# Nanobody variants against a TfoX/Sxy competence regulator

The target is a transcriptional regulator of competence genes, TfoX/Sxy family, from Pseudomonadota.

Target sequence, possibly a single domain: MSLDTARARALEIAIQLGSLGTITVSRFFGGAALLADGVQFAFVIKGSLYLRVNEESRPAFEALGAAPFSYAGRSKSVTVASYYEAPAEIVDDADELRNWAARSRQAALAALTRKPRPKRQRWG

Starting nanobody, numbered sequentially rather than by an antibody scheme: QLQLVESGGGLVQAGGSMRLSCAASRNIRFLVMGWHRQAPGKQRELVAKIFYTRPDYADSVKGRFTISRDNTKNTVYLQMNSLKVEDTAVYYCAARRLFAPEDYWGQGTQVTVSS

Computed backbone of the complex, before any changes:
Amino acid sequence: MSLDTARARALEIAIQLGSLGTITVSRFFGGAALLADGVQFAFVIKGSLYLRVNEESRPAFEALGAAPFSYAGRSKSVTVASYYEAPAEIVDDADELRNWAARSRQAALAALTRKPRPKRQRWG
Amino acid sequence: QLQLVESGGGLVQAGGSMRLSCAASRNIRFLVMGWHRQAPGKQRELVAKIFYTRPDYADSVKGRFTISRDNTKNTVYLQMNSLKVEDTAVYYCAARRLFAPEDYWGQGTQVTVSS
């Protein structure tokens, strides 16, 4: 998977996410980052989309069996717990992609501010 | 639009068992699926919900009821064991897309537990 391929995939995703605001794509460590109004909320590396998570959203990714981004360091792997791989079934479904990416944009924006987090409601 | 159709209700003696089914018109893989019930004169209450493989239960049914799903049939089930008269209610299937505000409801199925 080439760098041009990662950028092209990120641009396709950005077009699908236009309803979330001004989405831009920039270079990011062997892949491409997606930014909403200048704030990174996702990236593409080696054909996989990674989405920003926080403590409210991480359990949903883990329930689907998704893993955090990791890469080989000099002597051990490094895990980036704030970004999880989006399952292909989500990426390939436009409605799901918009839904999950909107949550990731919210998580990324919340990380820049110290606001009270919305309380998760027990759904019944 | 998502359509939910419940089946499996009816009359059962206390101590008995019954299984409810809820067929969905679309893929349920990324939905929170649940069962609610409403007894006469009472508010509708959550009985059980499931997201992917993670179920959650109301205290009043824990250990007696089991929620499960079959994504290949777009169907969720409620296995009800050791039924009590107080379990008598209309049981509703519900669905919600994770991180979205919209709820979808079935029409309900009557469960009557006789002593």

Every structure and every effect on binding described here comes from computation, not from experiment.

## Mutant 1

What do R29Y and F30Q do to the interaction with the target?

They are predicted to loosen it, so the starting design remains the baseline. In the binder's CDR1, R29 forms a salt bridge with target E89, and F30 rests against target L64, E89, I90 and E96. The mutant cannot be placed reliably, but losing both a charge pair and a hydrophobic contact is a plausible cause.

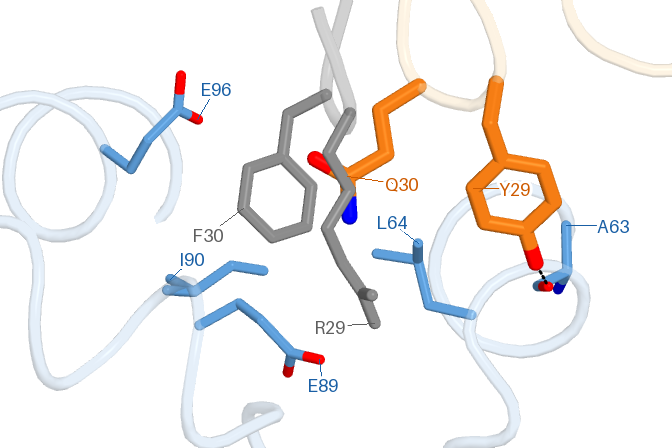
F30Q and R29Y, with old side chains in gray, new ones in orange and target A63, L64, E89, I90 and E96 in blue. These views use one predicted model apiece and draw its polar contacts as dashes; the text goes by what most predictions agree on, which may be fewer bonds.

## Mutant 2

What verdict would you give Y52G with A100Q?

Favourable: predicted binding goes up, and this mutant becomes the baseline. In CDR2, glycine gives up most of the tyrosine's contact with target A63 and L64, but neighbouring binder T53 gains hydrogen bonds to the A63 backbone. Removing the ring may let the loop settle closer. In CDR3, Q100 hydrogen-bonds to target N99, which alanine only grazes. Either mutation could supply the gain.

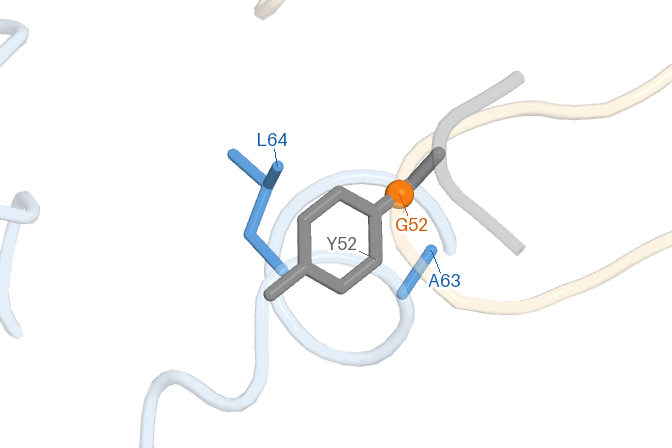
Y52G beside target A63 and L64.

## Mutant 3

Is it true or false that the mutant with G34M and Q100H binds about as well as the baseline?

False: it is predicted to bind worse, and the baseline stands. Binder G34 in CDR1 just reaches target W123, whereas methionine finds no lasting contact. Histidine drops the glutamine's hydrogen bond to target N99, and binder T53 loses one to target A63. Those missing bonds may explain the decline.

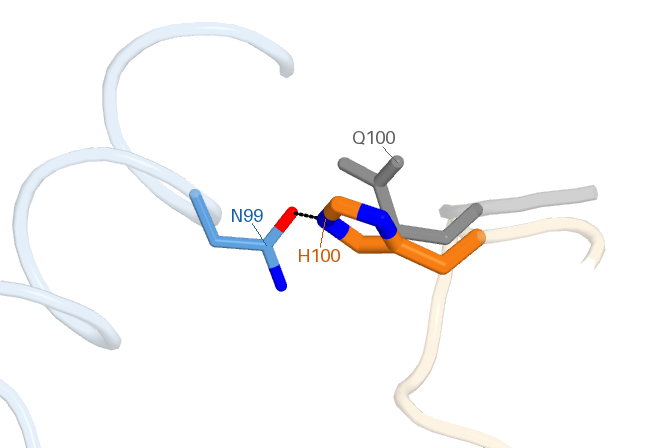
Q100H beside target N99.

## Mutant 4

Would R29H and F99Y make the binder better?

Probably not; the prediction is worse, and neither is kept. Histidine gives up the salt bridge between binder R29 and target E89, and only brushes target L64. In CDR3, tyrosine still meets target W100 and R103 but trades S57 for N99, while binder L98 loses contact with target A60. The added hydroxyl may nudge the loop out of a snug fit.

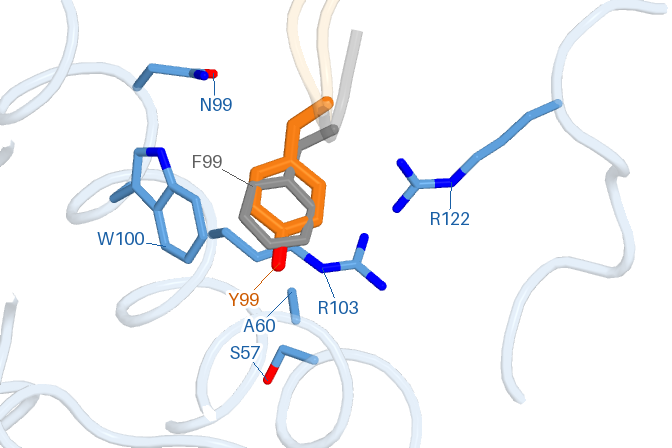
F99Y among target S57, A60, N99, W100 and R103.

## Mutant 5

Is the mutant with A95M and R97T worth pursuing?

No, it is predicted to bind worse than the baseline. In CDR3, A95 lightly touches target W123 and R97 pairs with target E96, but neither replacement holds a contact. Binder L98 and Q100 also lose their hydrogen bonds to target N99, and binder F99 leaves target S57. The arginine's salt bridge may help position the whole loop.

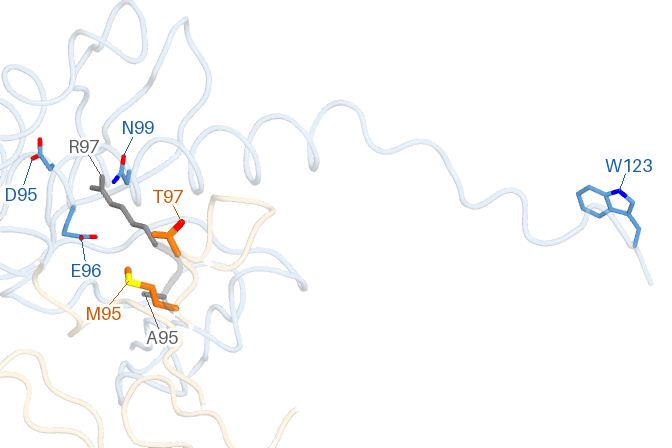
R97T and A95M with target D95, E96, N99 and W123.

## Mutant 6

Do G34A and L98Q strengthen binding to the target?

Yes, predicted binding is much stronger, and both enter the baseline. Like leucine, binder Q98 lies against target A60 and W100 and hydrogen-bonds through its backbone to target N99. Binder A34 has no steady contact here, where glycine grazes target W123. These contacts do not explain so large a gain, and neither mutation can be credited alone.

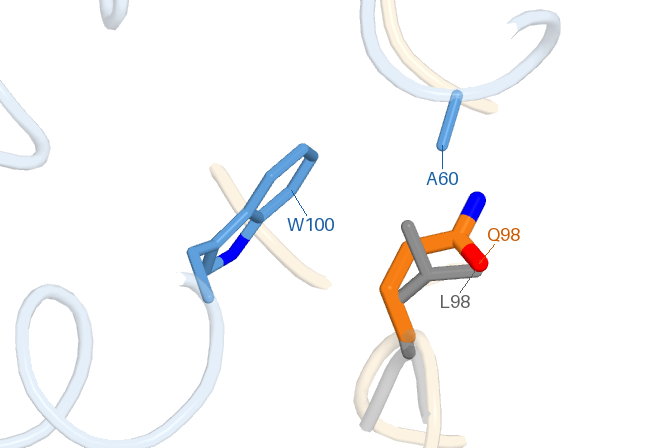
L98Q beside target A60 and W100.

## Mutant 7

How do G52Y and T53V affect the interaction?

They loosen it in the model, so the baseline is unchanged. The restored tyrosine leans on target L64, but valine makes none of the hydrogen bonds that join binder T53 to the backbone of target A63. Valine resembles threonine in shape but lacks its hydroxyl. As in mutant 2, these bonds appear more valuable than a ring at binder position 52.

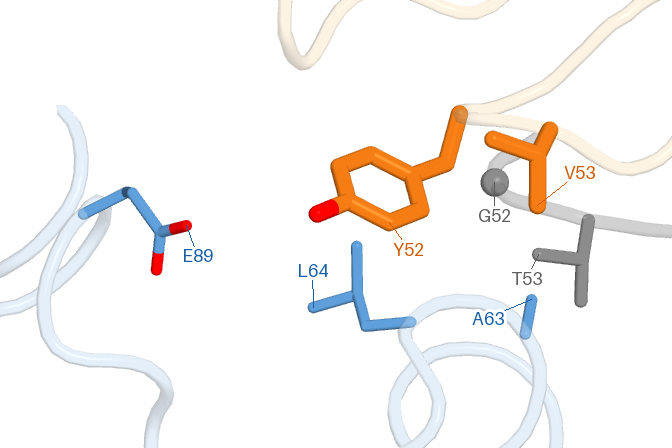
G52Y and T53V with target A63, L64 and E89.

## Mutant 8

How would you judge G52F with F99Q for binding?

Very unfavourable: predicted binding falls sharply, and the pair is dropped. In the baseline, binder F99 nestles among target S57, A60, W100 and R103, while binder G52 skims target A63 and L64. The mutant has no dependable pose. Glutamine may fill the aromatic site poorly, and a ring at position 52 may crowd CDR2.

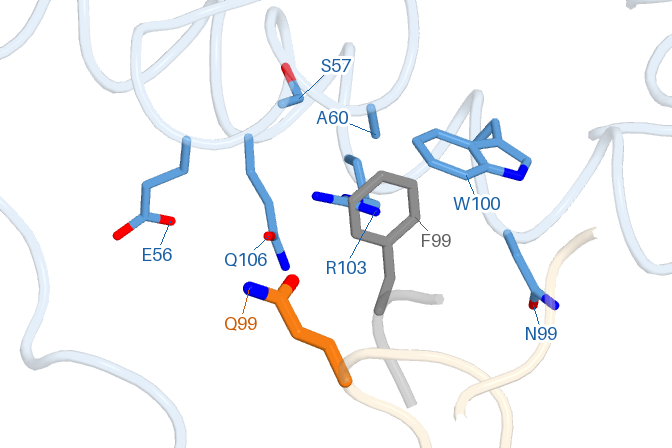
F99Q among target S57, A60, N99, W100 and R103.

## Mutant 9

R97N and Q98Y together leave binding about equal to the baseline's: true or false?

False: computed binding is far worse, and neither is retained. Short, neutral asparagine cannot reproduce the salt bridge to target E96. Tyrosine keeps contact with target A60 but loses W100 and the backbone hydrogen bond to N99. Binder F99 also parts from target A60, and binder Q100 loses its bond to target N99, suggesting a wider disturbance of CDR3.

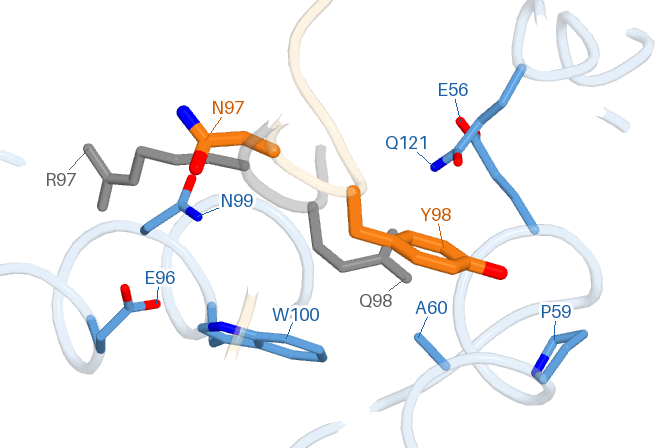
Q98Y and R97N with target A60, E96, N99 and W100.

## Mutant 10

Would R54I and Q98Y improve the binder?

Probably not; it looks far worse in the model, and the baseline stays. In CDR2, R54 forms a salt bridge with target E62 and touches A63, whereas isoleucine keeps only A63. Binder T53 loses a hydrogen bond there too. Binder Y98 again misses target W100 and N99, this time with binder R97 intact, which suggests the ring itself fits badly.

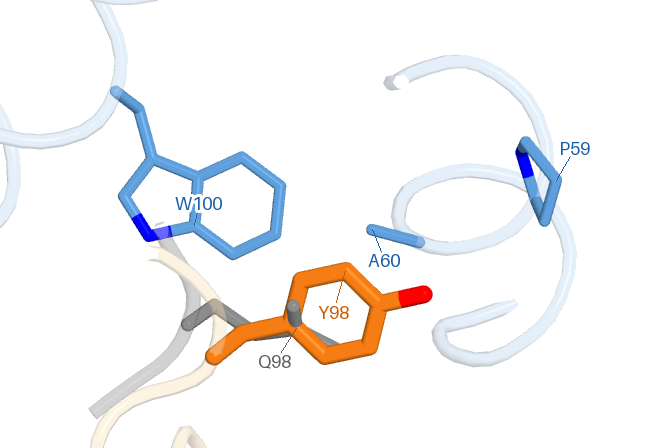
Q98Y beside target P59, A60 and W100.

## Mutant 11

Is F51Y with R97Y worth taking further?

No, this mutant is expected to bind far worse. In CDR2, F51 sits against target A60, A63, L64 and W100. Tyrosine adds a hydrogen bond to the A60 backbone but loses W100, and binder T53 loses its bonds to target A63. Binder Y97 touches target E96 without pairing charges, and binder F30 leaves that glutamate. The new hydrogen bonds, including one from binder D103 to target W123, apparently cannot compensate.

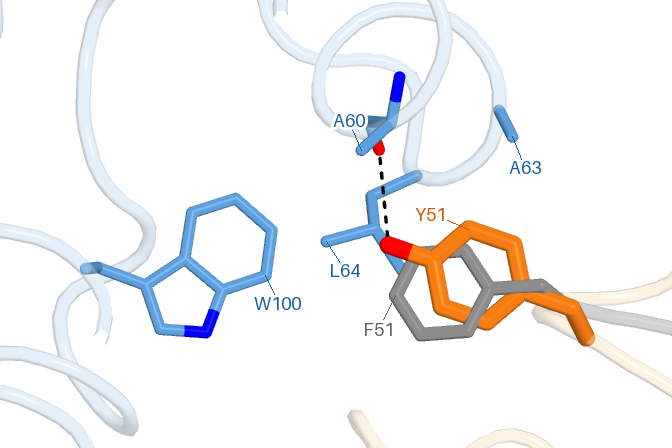
F51Y among target A60, A63, L64 and W100.

## Mutant 12

Does combining R97T and F99I strengthen binding?

No, predicted binding gets much weaker, and the baseline holds. No trustworthy pose emerges, so only the old contacts offer clues. Threonine removes the charge facing target E96, and branched isoleucine replaces the flat ring lying against target S57, A60, W100 and R103. CDR3 probably loses both anchors at once.

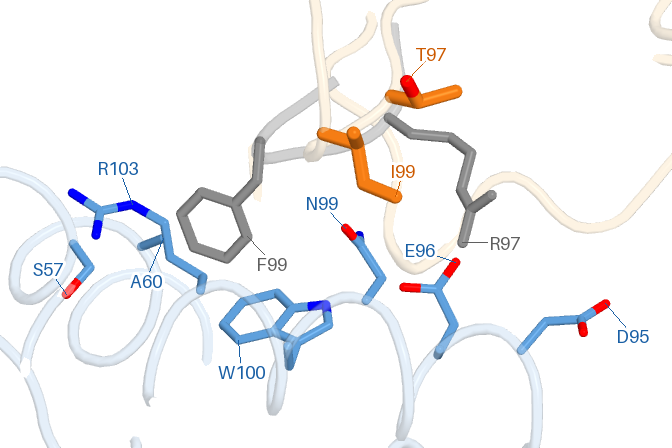
F99I and R97T laid onto the baseline's pose, with target S57, A60, E96, W100 and R103.

## Mutant 13

What happens to the interaction with F51V and R54Y?

It is predicted to loosen greatly, so both are set aside. Valine seems too small for the patch that binder F51 covers, and only grazes target A63. Tyrosine also touches A63 but forfeits the arginine's salt bridge with target E62. With binder T53 losing its hydrogen bonds as well, much of the CDR2 contact disappears.

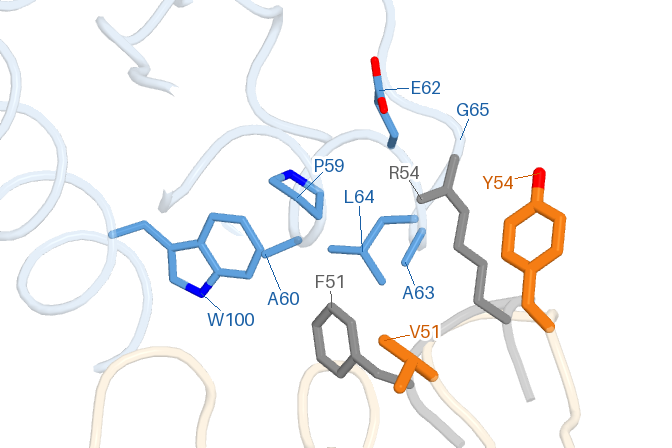
F51V and R54Y with target A60, E62, A63, L64 and W100.

## Mutant 14

What is your verdict on F30L with D103E?

Favourable: modelled binding rises, and both join the baseline. Leucine preserves the phenylalanine's contacts with target L64, E89, I90 and E96, so a ring seems unnecessary there. In CDR3, D103 has no steady partner, but E103 forms a salt bridge with target R122 and both hydrogen-bonds to and rests against target W123. Glutamate's extra methylene plausibly provides the reach, although leucine may share the credit.

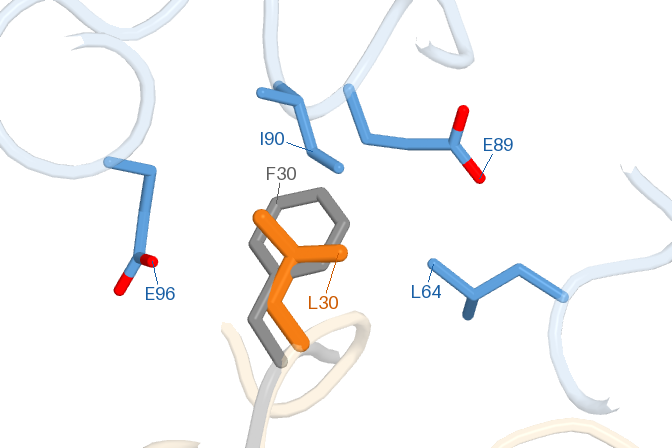
F30L among target L64, E89, I90 and E96.

## Mutant 15

Is it true that the mutant with R29G and R96S roughly matches the baseline?

No, it is predicted to bind worse and is not kept. Binder R29 only brushes target L64 and E89 in this baseline, so glycine removes little contact. Binder R96, however, hydrogen-bonds to target Q121 and stretches along Q121, W123 and G124, none of which serine holds. Binder V32, A34 and H36 also lose target W123, suggesting that the long arginine helps keep this target loop seated.

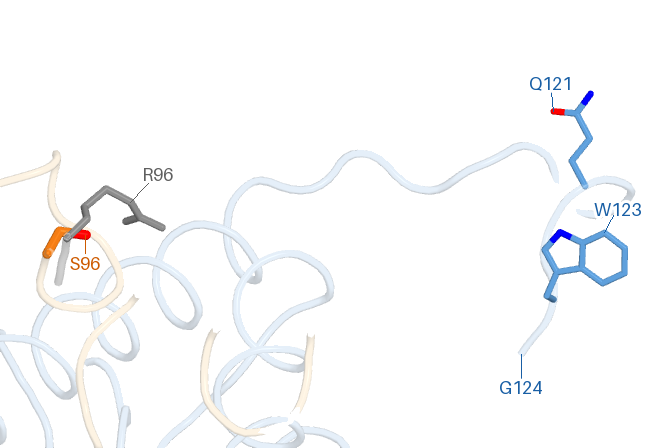
R96S beside target Q121, W123 and G124.

## Mutant 16

Would R96P and R97F give a better binder?

Probably not; the prediction is far worse, and the baseline remains. These mutations remove the arginines that engage the target's Q121 to G124 loop and its E96. Proline also restricts the backbone and may distort CDR3, though the mutant's placement is too uncertain to tell.

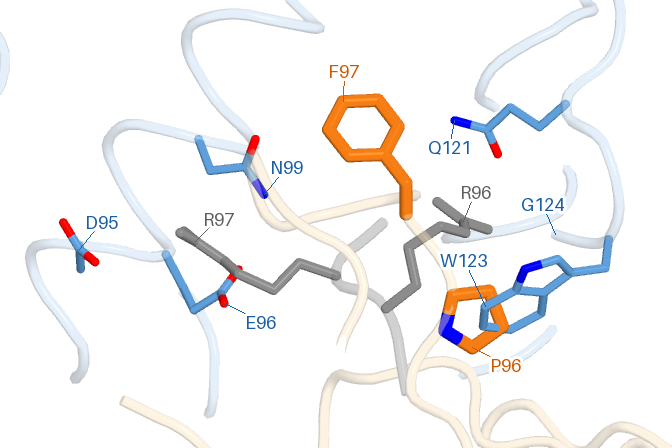
R96P and R97F laid onto the baseline's pose, with target E96, Q121, W123 and G124.

## Mutant 17

Does the mutant with L30K and E103D merit further work?

No, its predicted binding is far worse than the baseline's. Lysine keeps contact with target E89 and finds a salt bridge with D93, but abandons L64, I90 and E96. The shorter aspartate loses target R122 and W123. The binder shifts on the target, and its V32, A34 and H36 come away from W123. The new charge pair seems a poor exchange for these losses.

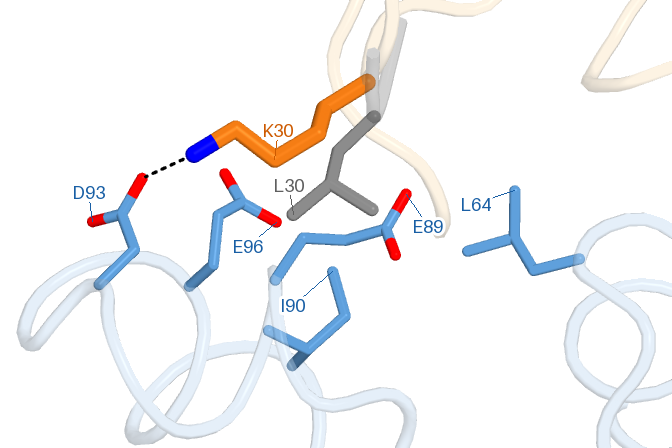
L30K among target L64, E89, I90, D93 and E96.

## Mutant 18

Do R96Q and F99D make binding stronger?

No, computed binding is much weaker, and neither is adopted. Glutamine hydrogen-bonds to target W123 but gives up Q121 and G124. Aspartate pairs with target R103 and R120 while losing the ring's packing against S57, A60 and W100. Binder R29 gains a hydrogen bond to target L64, but binder T53, R54 and Q98 all lose contacts. Again, new salt bridges do not appear to replace hydrophobic packing.

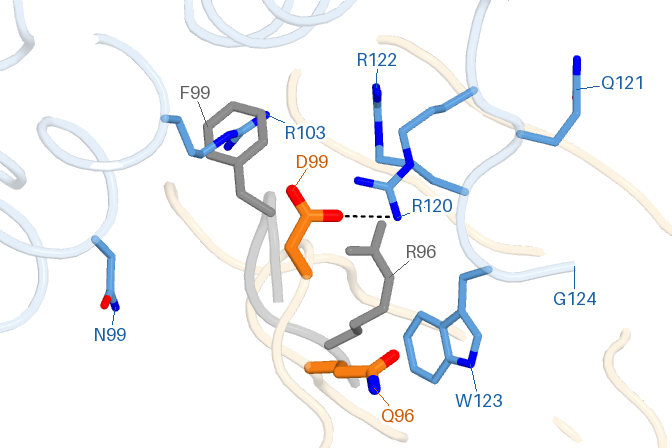
F99D and R96Q with target R103, R120, Q121, W123 and G124.

## What the target wants

The best design overall is mutant 14, predicted to bind far better than the start. It carries F30L, G34A, Y52G, L98Q, A100Q and D103E.

Its sequence: QLQLVESGGGLVQAGGSMRLSCAASRNIRLLVMAWHRQAPGKQRELVAKIFGTRPDYADSVKGRFTISRDNTKNTVYLQMNSLKVEDTAVYYCAARRQFQPEEYWGQGTQVTVSS

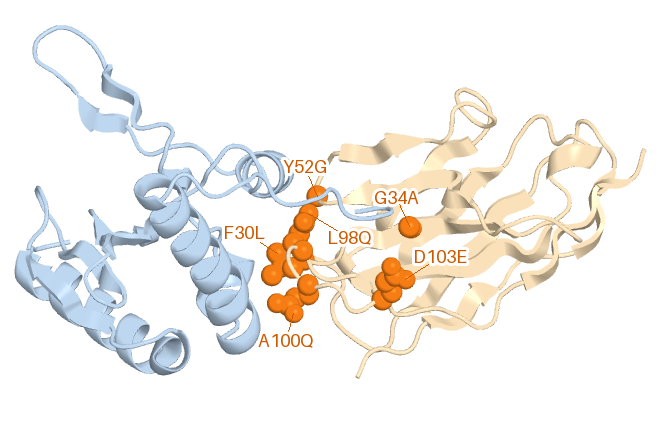
The whole final complex, with the target in pale blue, the binder in pale orange and side chains that differ from the start as orange spheres.

Because the mutations come in pairs, preferences at single positions are inferences. Against the target's helices, the predictions favour hydrophobic binder residues: L30 by target L64 and I90, and F51 and F99 by target A60 and W100. Around these, binder R54 and R97 pair with target E62 and E96, and binder Q98 and Q100 hydrogen-bond to target N99. Binder G52 seems to leave room for T53 to bond to the backbone of target A63.

At the target's terminal loop, the predictions favour surrounding W123 with binder V32, A34, H36 and A94, while binder K49 bonds to its backbone. Long, charged side chains complete this site, with binder R96 reaching target Q121 and binder E103 reaching target R122.

The predictions disfavour designs with polar residues at binder position 30, bulk at 34 or 52, tyrosine at 98, shorter side chains at 96 or 103, or replacements for F51, R54, R97 or F99. They favour a new hydrogen bond or salt bridge when the central packing survives alongside it.